Design review of a minibinder against aspartate racemase

A histidine on the alanine-rich last helix of bacterial aspartate racemase marked the site addressed by this 65-residue, two-helix minibinder. All structures and binding outcomes described here were computed by prediction, and none was measured.

Target sequence: MPAVACIMHCVADAITSATPLPLLHIADATADALIAAGVTRVGLLGTRFTMEQPFYRERLAARGLQVLVPPADARAQLHRVIYDELCQGIIRPESRGYFRQVMADLGQHGAQAIILGCTEISLLVDISDAQLPLFDTTALHAEAAAHASVRD

Starting binder: SKRLKRIFKVMKKQMKRAMKLFLDKFKELKKKSKGDAKKITEKKKEEQLQMLIQEFIRMYMAAFA

Predicted structure:
Amino acid sequence: MPAVACIMHCVADAITSATPLPLLHIADATADALIAAGVTRVGLLGTRFTMEQPFYRERLAARGLQVLVPPADARAQLHRVIYDELCQGIIRPESRGYFRQVMADLGQHGAQAIILGCTEISLLVDISDAQLPLFDTTALHAEAAAHASVRD
Amino acid sequence: SKRLKRIFKVMKKQMKRAMKLFLDKFKELKKKSKGDAKKITEKKKEEQLQMLIQEFIRMYMAAFA
């Protein structure tokens, strides 16, 4: 069996053997941090699938957050940058500039913070690009899980 | 098929980074734990790691639905 198939088998076993525990939903750690920061309207950047699919956005909305995403053409371009550049280790100033424009537009439409729904986006932009607080969903989820593992 | 490989590559990178961040933070927090708490913490570590992986898979499976 290839190593990938072995990893997928281990994950399948974990899902099967794990009862429906009160799980830390990947969006909940980010929602907790946003709520603690007083945010009610948040921009979401990620792959097109993250920005468009209801799994993540509906969880945030259930927590009382209004989620803003870029227009369709912008979502497609952000998606291409992530897959064709960032995942290949390529950092282009032009793409940073594009992300800055998209984040500025979200702020002009009422976003009080930006969620980075793909960790590779942090390779390209930081707080100086956004003029808004940035919330890395991957980091927040992992940190929340670590805290949960050491608490009662 | 080519699109699916690219999606899997992103998911794999996200999972690897999340696992690294989790394990690094866990080690930092564990250093401040007593012996009996360390044993209980290891069991909870495995549970939380499984839940982390499960949520990433759930997120990416939703992208296919």

Each variant was made from the reference, the best design up to that point, and compared with it. All changes were in the binder, and target residues are identified as such.

1. Ile7→Val and Leu29→Trp sharply decreased predicted affinity. In the starting design, these first-helix residues lay far apart: Ile7 against target Phe49 and Tyr83, and Leu29 against target Ala146, His147 and Val150. The variant could not be placed reliably. Tryptophan may have been too bulky, but neither change was tested alone.

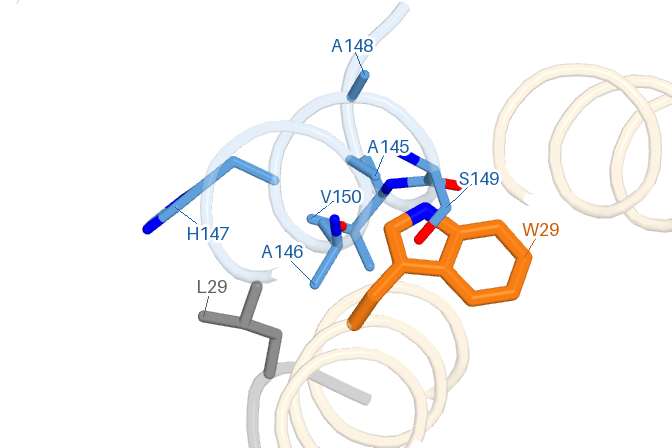
Leu29→Trp on the earlier pose beside target Ala146, His147 and Val150, with the old side chain gray, the new one orange and target residues blue. Throughout, dashed lines are the polar contacts of just the one model drawn; only those that persist from model to model count as bonds in the text.

2. With Phe8→Tyr, Leu52→Asn and Ile53→Lys, predicted affinity decreased greatly, and no dependable binding mode emerged. Phe8 had touched target Val4 and Leu52 target His141, while Ile53 had no consistent partner. Making adjacent hydrophobic residues polar may have disrupted packing along the second helix.

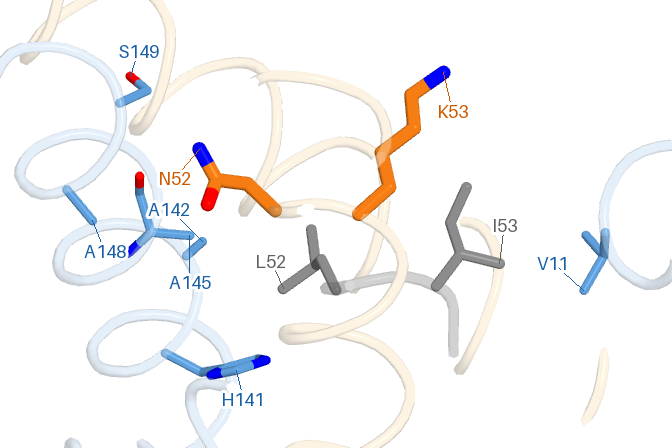
Leu52→Asn and Ile53→Lys on the earlier pose, near target His141, Ala142 and Ala145.

3. Phe8→Val, Leu21→Asn and Ala63→Ser brought a large decrease in predicted affinity. The original residues had rested on target Val4, Ala139 and Phe49, respectively. Each replacement offered less nonpolar surface, a possible reason why the binder's position became uncertain.

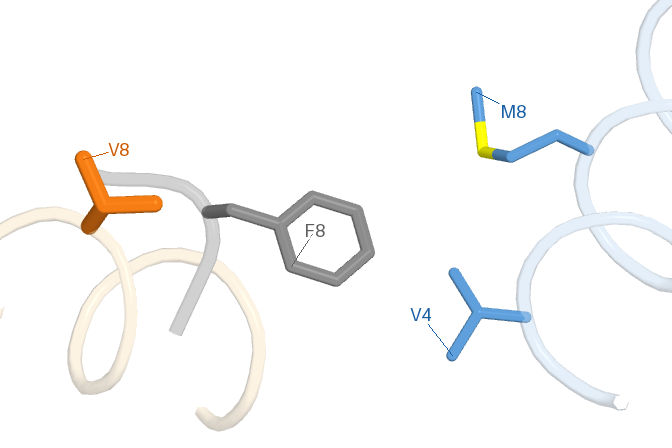
Phe8→Val on the earlier pose, near target Val4 and Met8.

4. Phe8→Tyr, Arg17→Gln and Glu55→Gln left predicted affinity about unchanged. Residue 8 moved from target Val4 to Met8, and residue 17 still touched target Thr119 but lost its hydrogen bond. Residue 55 traded packing on target Leu24 and His25 for a hydrogen bond to target His141. Gains and losses may have balanced, and the starting design remained the reference.

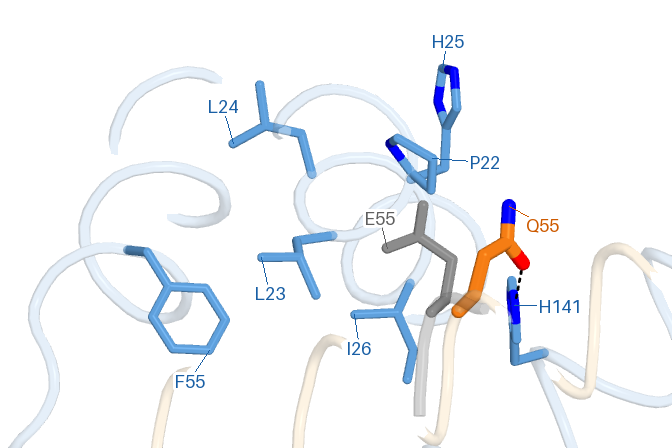
Glu55→Gln among target Leu24, His25 and His141.

5. After Thr41→Leu, Met51→Lys and Phe56→Met, predicted affinity increased greatly. Leu41 kept threonine's contact with target Val150, plausibly a better match for that nonpolar side chain. Residues 51 and 56 left target Leu23 and Ile26 and now only grazed the surface. The binder shifted, bringing its Arg3 and Arg6 onto target Gln88 and moving its Arg6 and Val10 off target Tyr83. No single change could be credited, and all three entered the new reference.

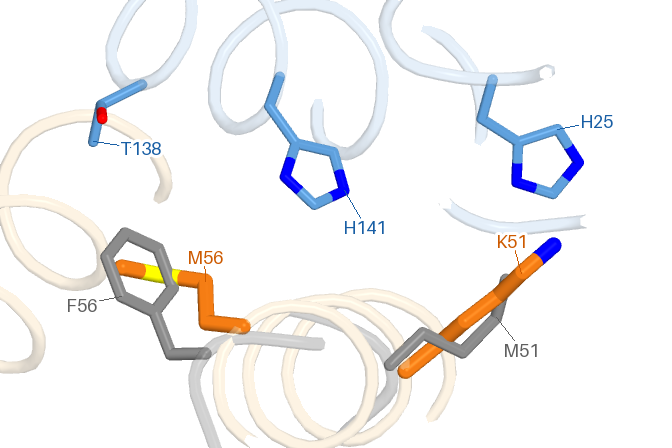
Phe56→Met and Met51→Lys near target His25, Thr138 and His141, with the old binder overlaid on the new pose.

6. Gln14→His, Phe22→Gln and Glu55→Val decreased predicted affinity steeply, leaving no trustworthy pose. Gln14 had hydrogen-bonded to the backbone and side chain of target Thr119, Phe22 had covered target Ala145 and Ala146, and Glu55 had hydrogen-bonded to target His141. Disturbing any of these could have contributed.

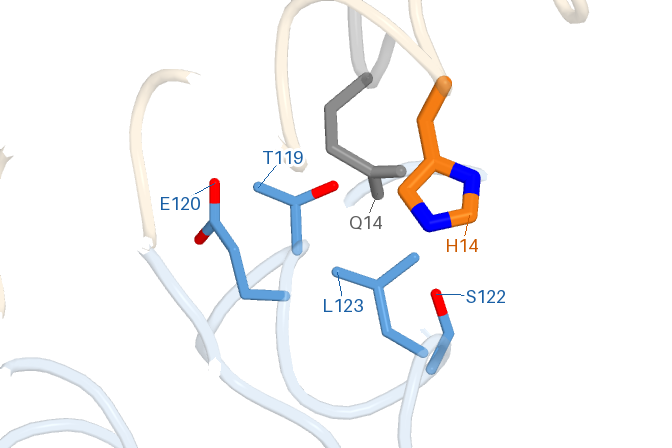
Gln14→His on the earlier pose, beside target Thr119 and Leu123.

7. Combining Arg6→Ser, Gln14→Arg and Lys44→Leu caused a large decrease in predicted affinity. The old residues had hydrogen-bonded to target Gln88, Thr119 and the Arg151 backbone, respectively, and the variant found no reliable placement. Serine's short reach, arginine's bulk and leucine's lack of a side-chain donor were all possible causes.

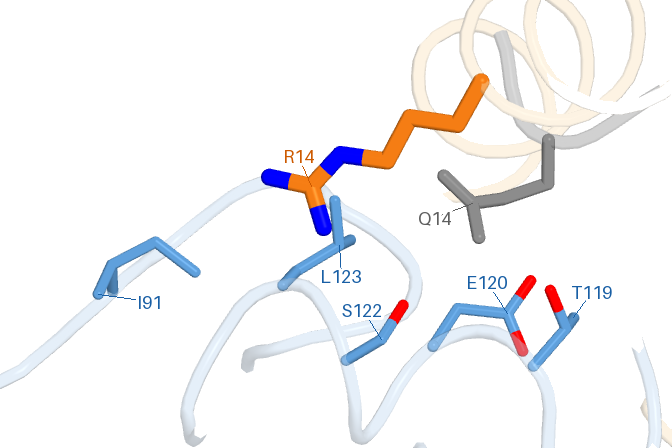
Gln14→Arg on the earlier pose, near target Thr119, Glu120 and Leu123.

8. With Lys44→Met, Glu46→Leu and Gln48→Leu, predicted affinity decreased sharply and the pose became uncertain. Glu46 had no regular partner, whereas Gln48 had lain against target Ala148 and Ser149. Methionine could not supply lysine's hydrogen bond to the target Arg151 backbone, which may have loosened this end.

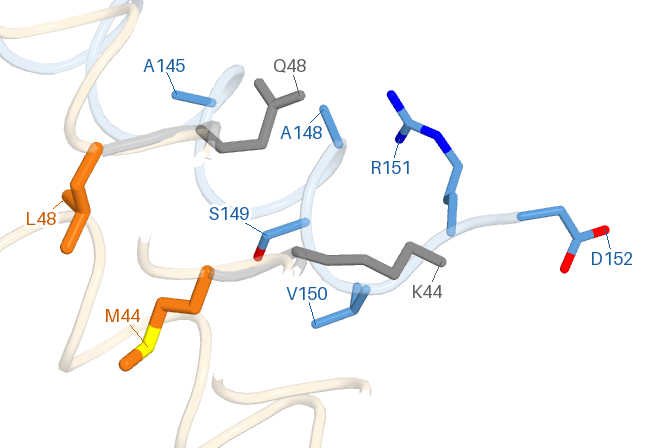
Lys44→Met and Gln48→Leu on the earlier pose, near target Ala148, Ser149 and Arg151.

9. Phe22→Met, Leu29→Ser and Met61→Thr greatly decreased predicted affinity. Phe22 and Leu29 had covered the target's last helix, and Met61 had touched target Met8. Smaller or more polar replacements probably buried less surface, though no credible complex was available to confirm it.

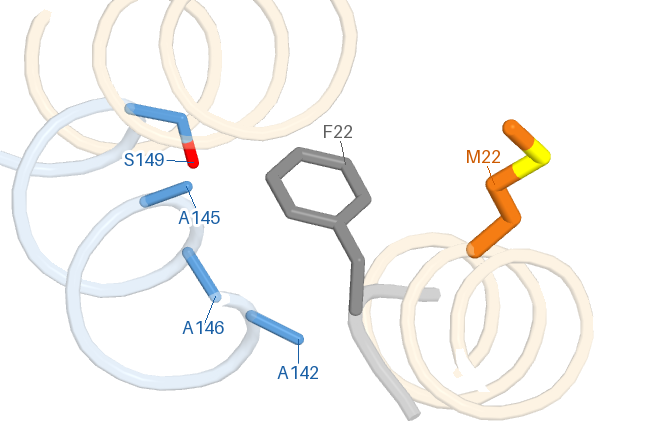
Phe22→Met on the earlier pose, facing target Ala142, Ala145 and Ala146.

10. Leu21→Ile and Lys44→Arg increased predicted affinity. Where leucine had touched only target Ala139, isoleucine also reached target Ala142 and Glu143. Arg44 kept lysine's contacts with target Ser149 and the Arg151 backbone and added a salt bridge to target Asp152. Either broader packing or charge pairing could have helped, and this variant became the reference.

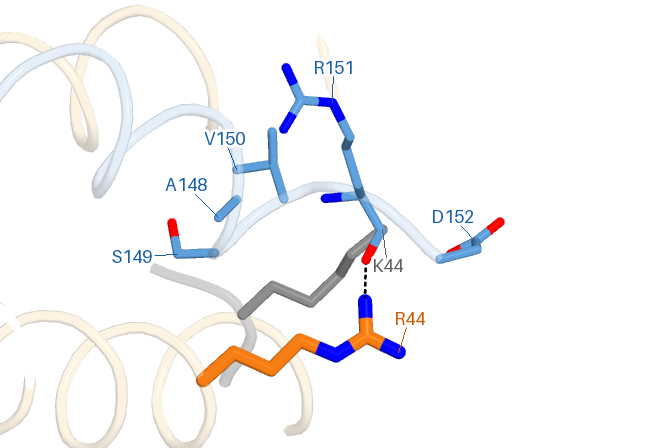
Lys44→Arg beside target Ser149, Arg151 and Asp152.

11. Following Ile21→Val and Leu41→Ile, predicted affinity held roughly steady, so the reference was kept. Val21 still met target Ala139, Ala142 and Glu143, and Ile41 still met target Val150. Both sites appeared to tolerate a similar branched, nonpolar side chain.

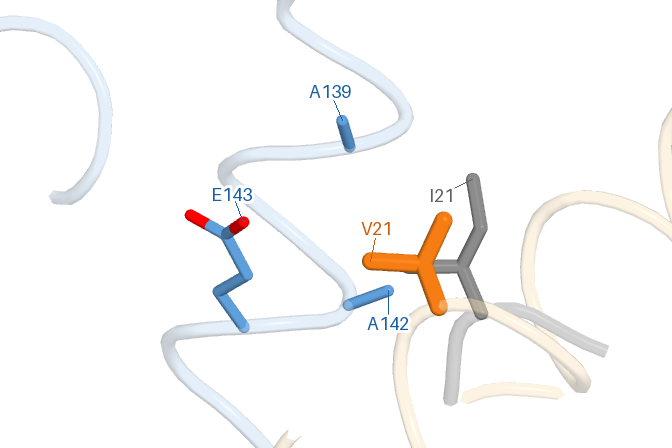
Ile21→Val against target Ala139, Ala142 and Glu143.

12. Arg44→His and Leu52→Val produced a large decrease in predicted affinity. The binder moved, with residue 44 losing target Ser149, Arg151 and Asp152, and residue 52 losing target His141 and Ala142. Neither found a lasting new partner, perhaps because both side chains were shorter.

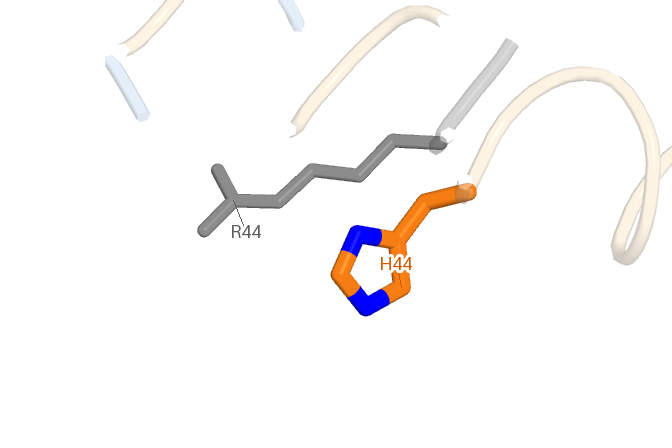
Arg44→His, with the old binder overlaid on the new pose and no target residue near enough to draw.

13. With Phe26→Tyr, Gln48→Leu and Lys51→Phe, predicted affinity decreased. Tyr26 stayed on target Ser149 and Val150, but Leu48 lost target Ala148 and Ser149. Phe51 gained packing on target His141, Ala142 and Ala145. In the shifted pose, however, Arg44 lost its bonds to target Arg151 and Asp152, and the losses may have outweighed that gain.

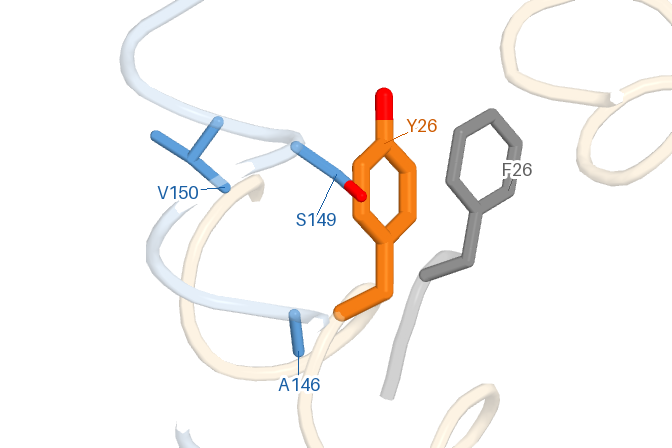
Phe26→Tyr near target Ala146, Ser149 and Val150.

14. Lys9→Ala, Ser33→Tyr and Gln48→Tyr gave an increase in predicted affinity. Residue 9 remained without a steady partner, Tyr33 in the loop just brushed target Val150, and Tyr48 kept glutamine's packing on target Ala148 and Ser149. Arg44 exchanged its salt bridge for hydrogen bonds to the backbone of those two residues. The ring at 48 may have helped seat this end, though its effect was not isolated. All three changes were carried forward.

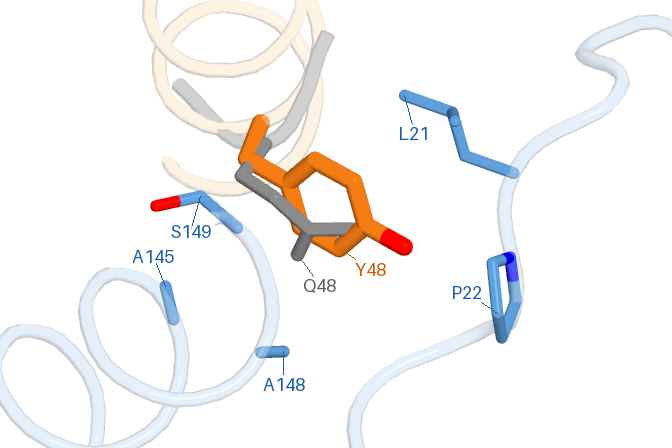
Gln48→Tyr beside target Ala145, Ala148 and Ser149.

15. Tyr33→Arg and Arg44→Lys sharply decreased predicted affinity. Residue 33 lost its light touch on target Val150, and the binder shifted. Lys44 bonded to the target Ser149 backbone and paired with target Asp152, but lacked arginine's bonds to target Ala148 and Arg151. This suggested that arginine's spread of donors mattered more than charge alone.

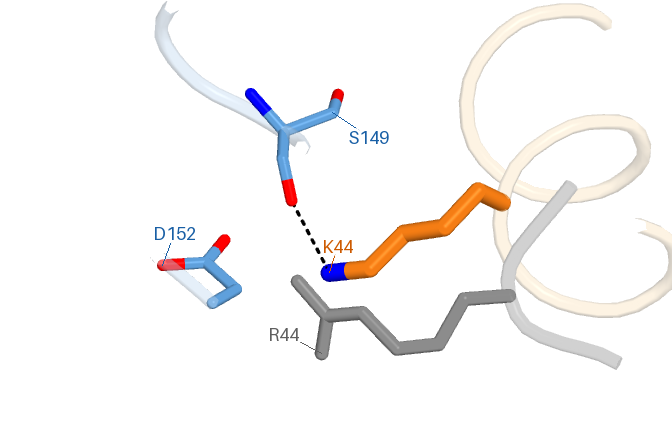
Arg44→Lys near target Ser149 and Asp152, with the old binder overlaid on the new pose.

16. After Arg3→Met and Val10→Thr, predicted affinity decreased greatly. Both positions lost target Gln88, with Met3 moving to target Met1 and Thr10 hydrogen-bonding to the backbone of target Cys87 and Gly89. The new bonds apparently did not offset a shift that also separated Arg17 from target Ser122 and Thr138.

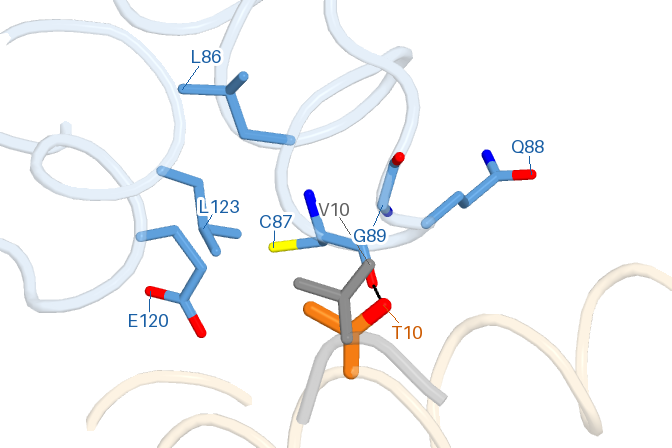
Val10→Thr beside target Cys87, Gln88 and Gly89.

17. Arg17→Gln, Phe26→Glu and Glu55→Ile led to a steep decrease in predicted affinity, without a dependable pose. Arg17 had bonded to target Thr119, Ser122 and Asp136, Phe26 had covered target Val150, and Glu55 had hydrogen-bonded to target His141. Gln17 had been tolerated in variant 4, so the cause may have been the other changes or the richer network that Arg17 had since acquired.

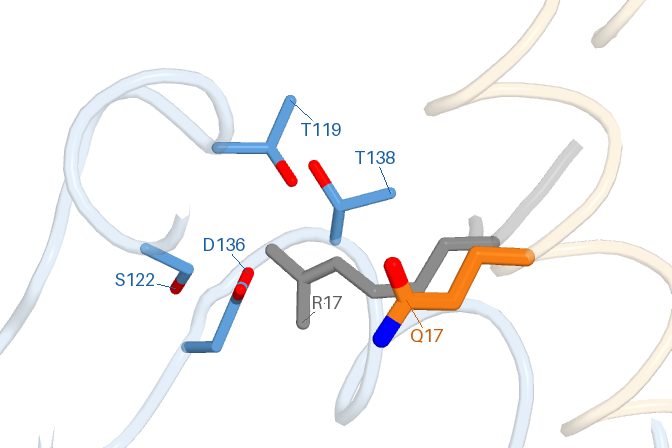
Arg17→Gln near target Thr119, Ser122, Asp136 and Thr138.

18. Glu47→Val and Arg58→Leu decreased predicted affinity by a large margin. Glu47 had no steady contact and Arg58 had only skimmed target Thr16, so their old contacts explained little. Val47 met target Leu21 in an altered pose that took binder Leu41 off target Val150 and binder Arg17 off target Ser122 and Thr138.

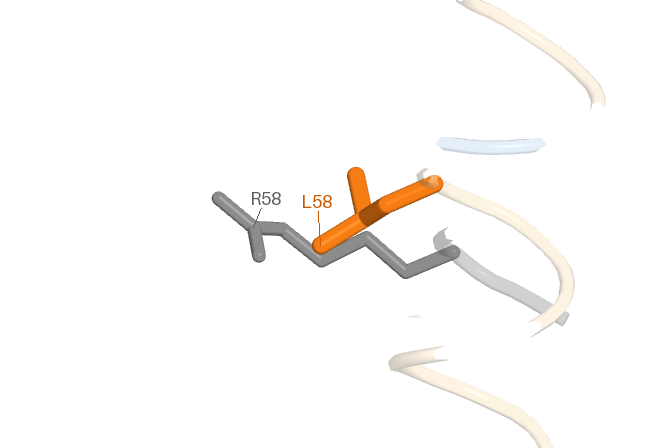
Arg58→Leu, with the old binder overlaid on the new pose and no target residue within drawing range.

Variant 14 was the best design overall, with a confidently modelled interface and much higher predicted affinity than the start. It carried Lys9→Ala, Leu21→Ile, Ser33→Tyr, Thr41→Leu, Lys44→Arg, Gln48→Tyr, Met51→Lys and Phe56→Met.

Final binder: SKRLKRIFAVMKKQMKRAMKIFLDKFKELKKKYKGDAKKILEKRKEEYLQKLIQEMIRMYMAAFA

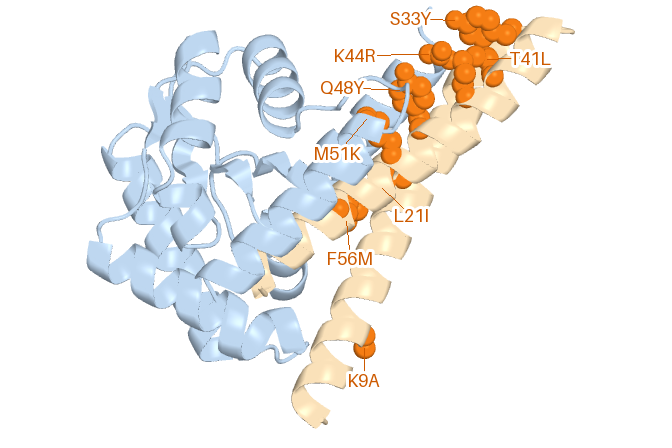
The final complex, with the target pale blue, the binder pale orange and side chains that differ from the start as orange spheres.

Along the target's last helix, from Ala139 to Val150, the predictions favored branched nonpolar residues at binder positions 21, 29, 41 and 52 and aromatic rings at 22, 26 and 48. They also favored specific polar partners: Arg44 for the target backbone at the end of that helix, Gln14 and Arg17 around target Thr119, and a hydrogen-bonding residue at 55 for target His141. Binder Arg3, Arg6 and Val10 held the region around target Gln88.

The predictions disfavored making the nonpolar face polar, replacing hydrogen-bonding side chains with aliphatic ones, and gaining local contacts at the cost of displacing Arg17 or Arg44. Because every variant combined changes, each preference for an individual position remained an inference.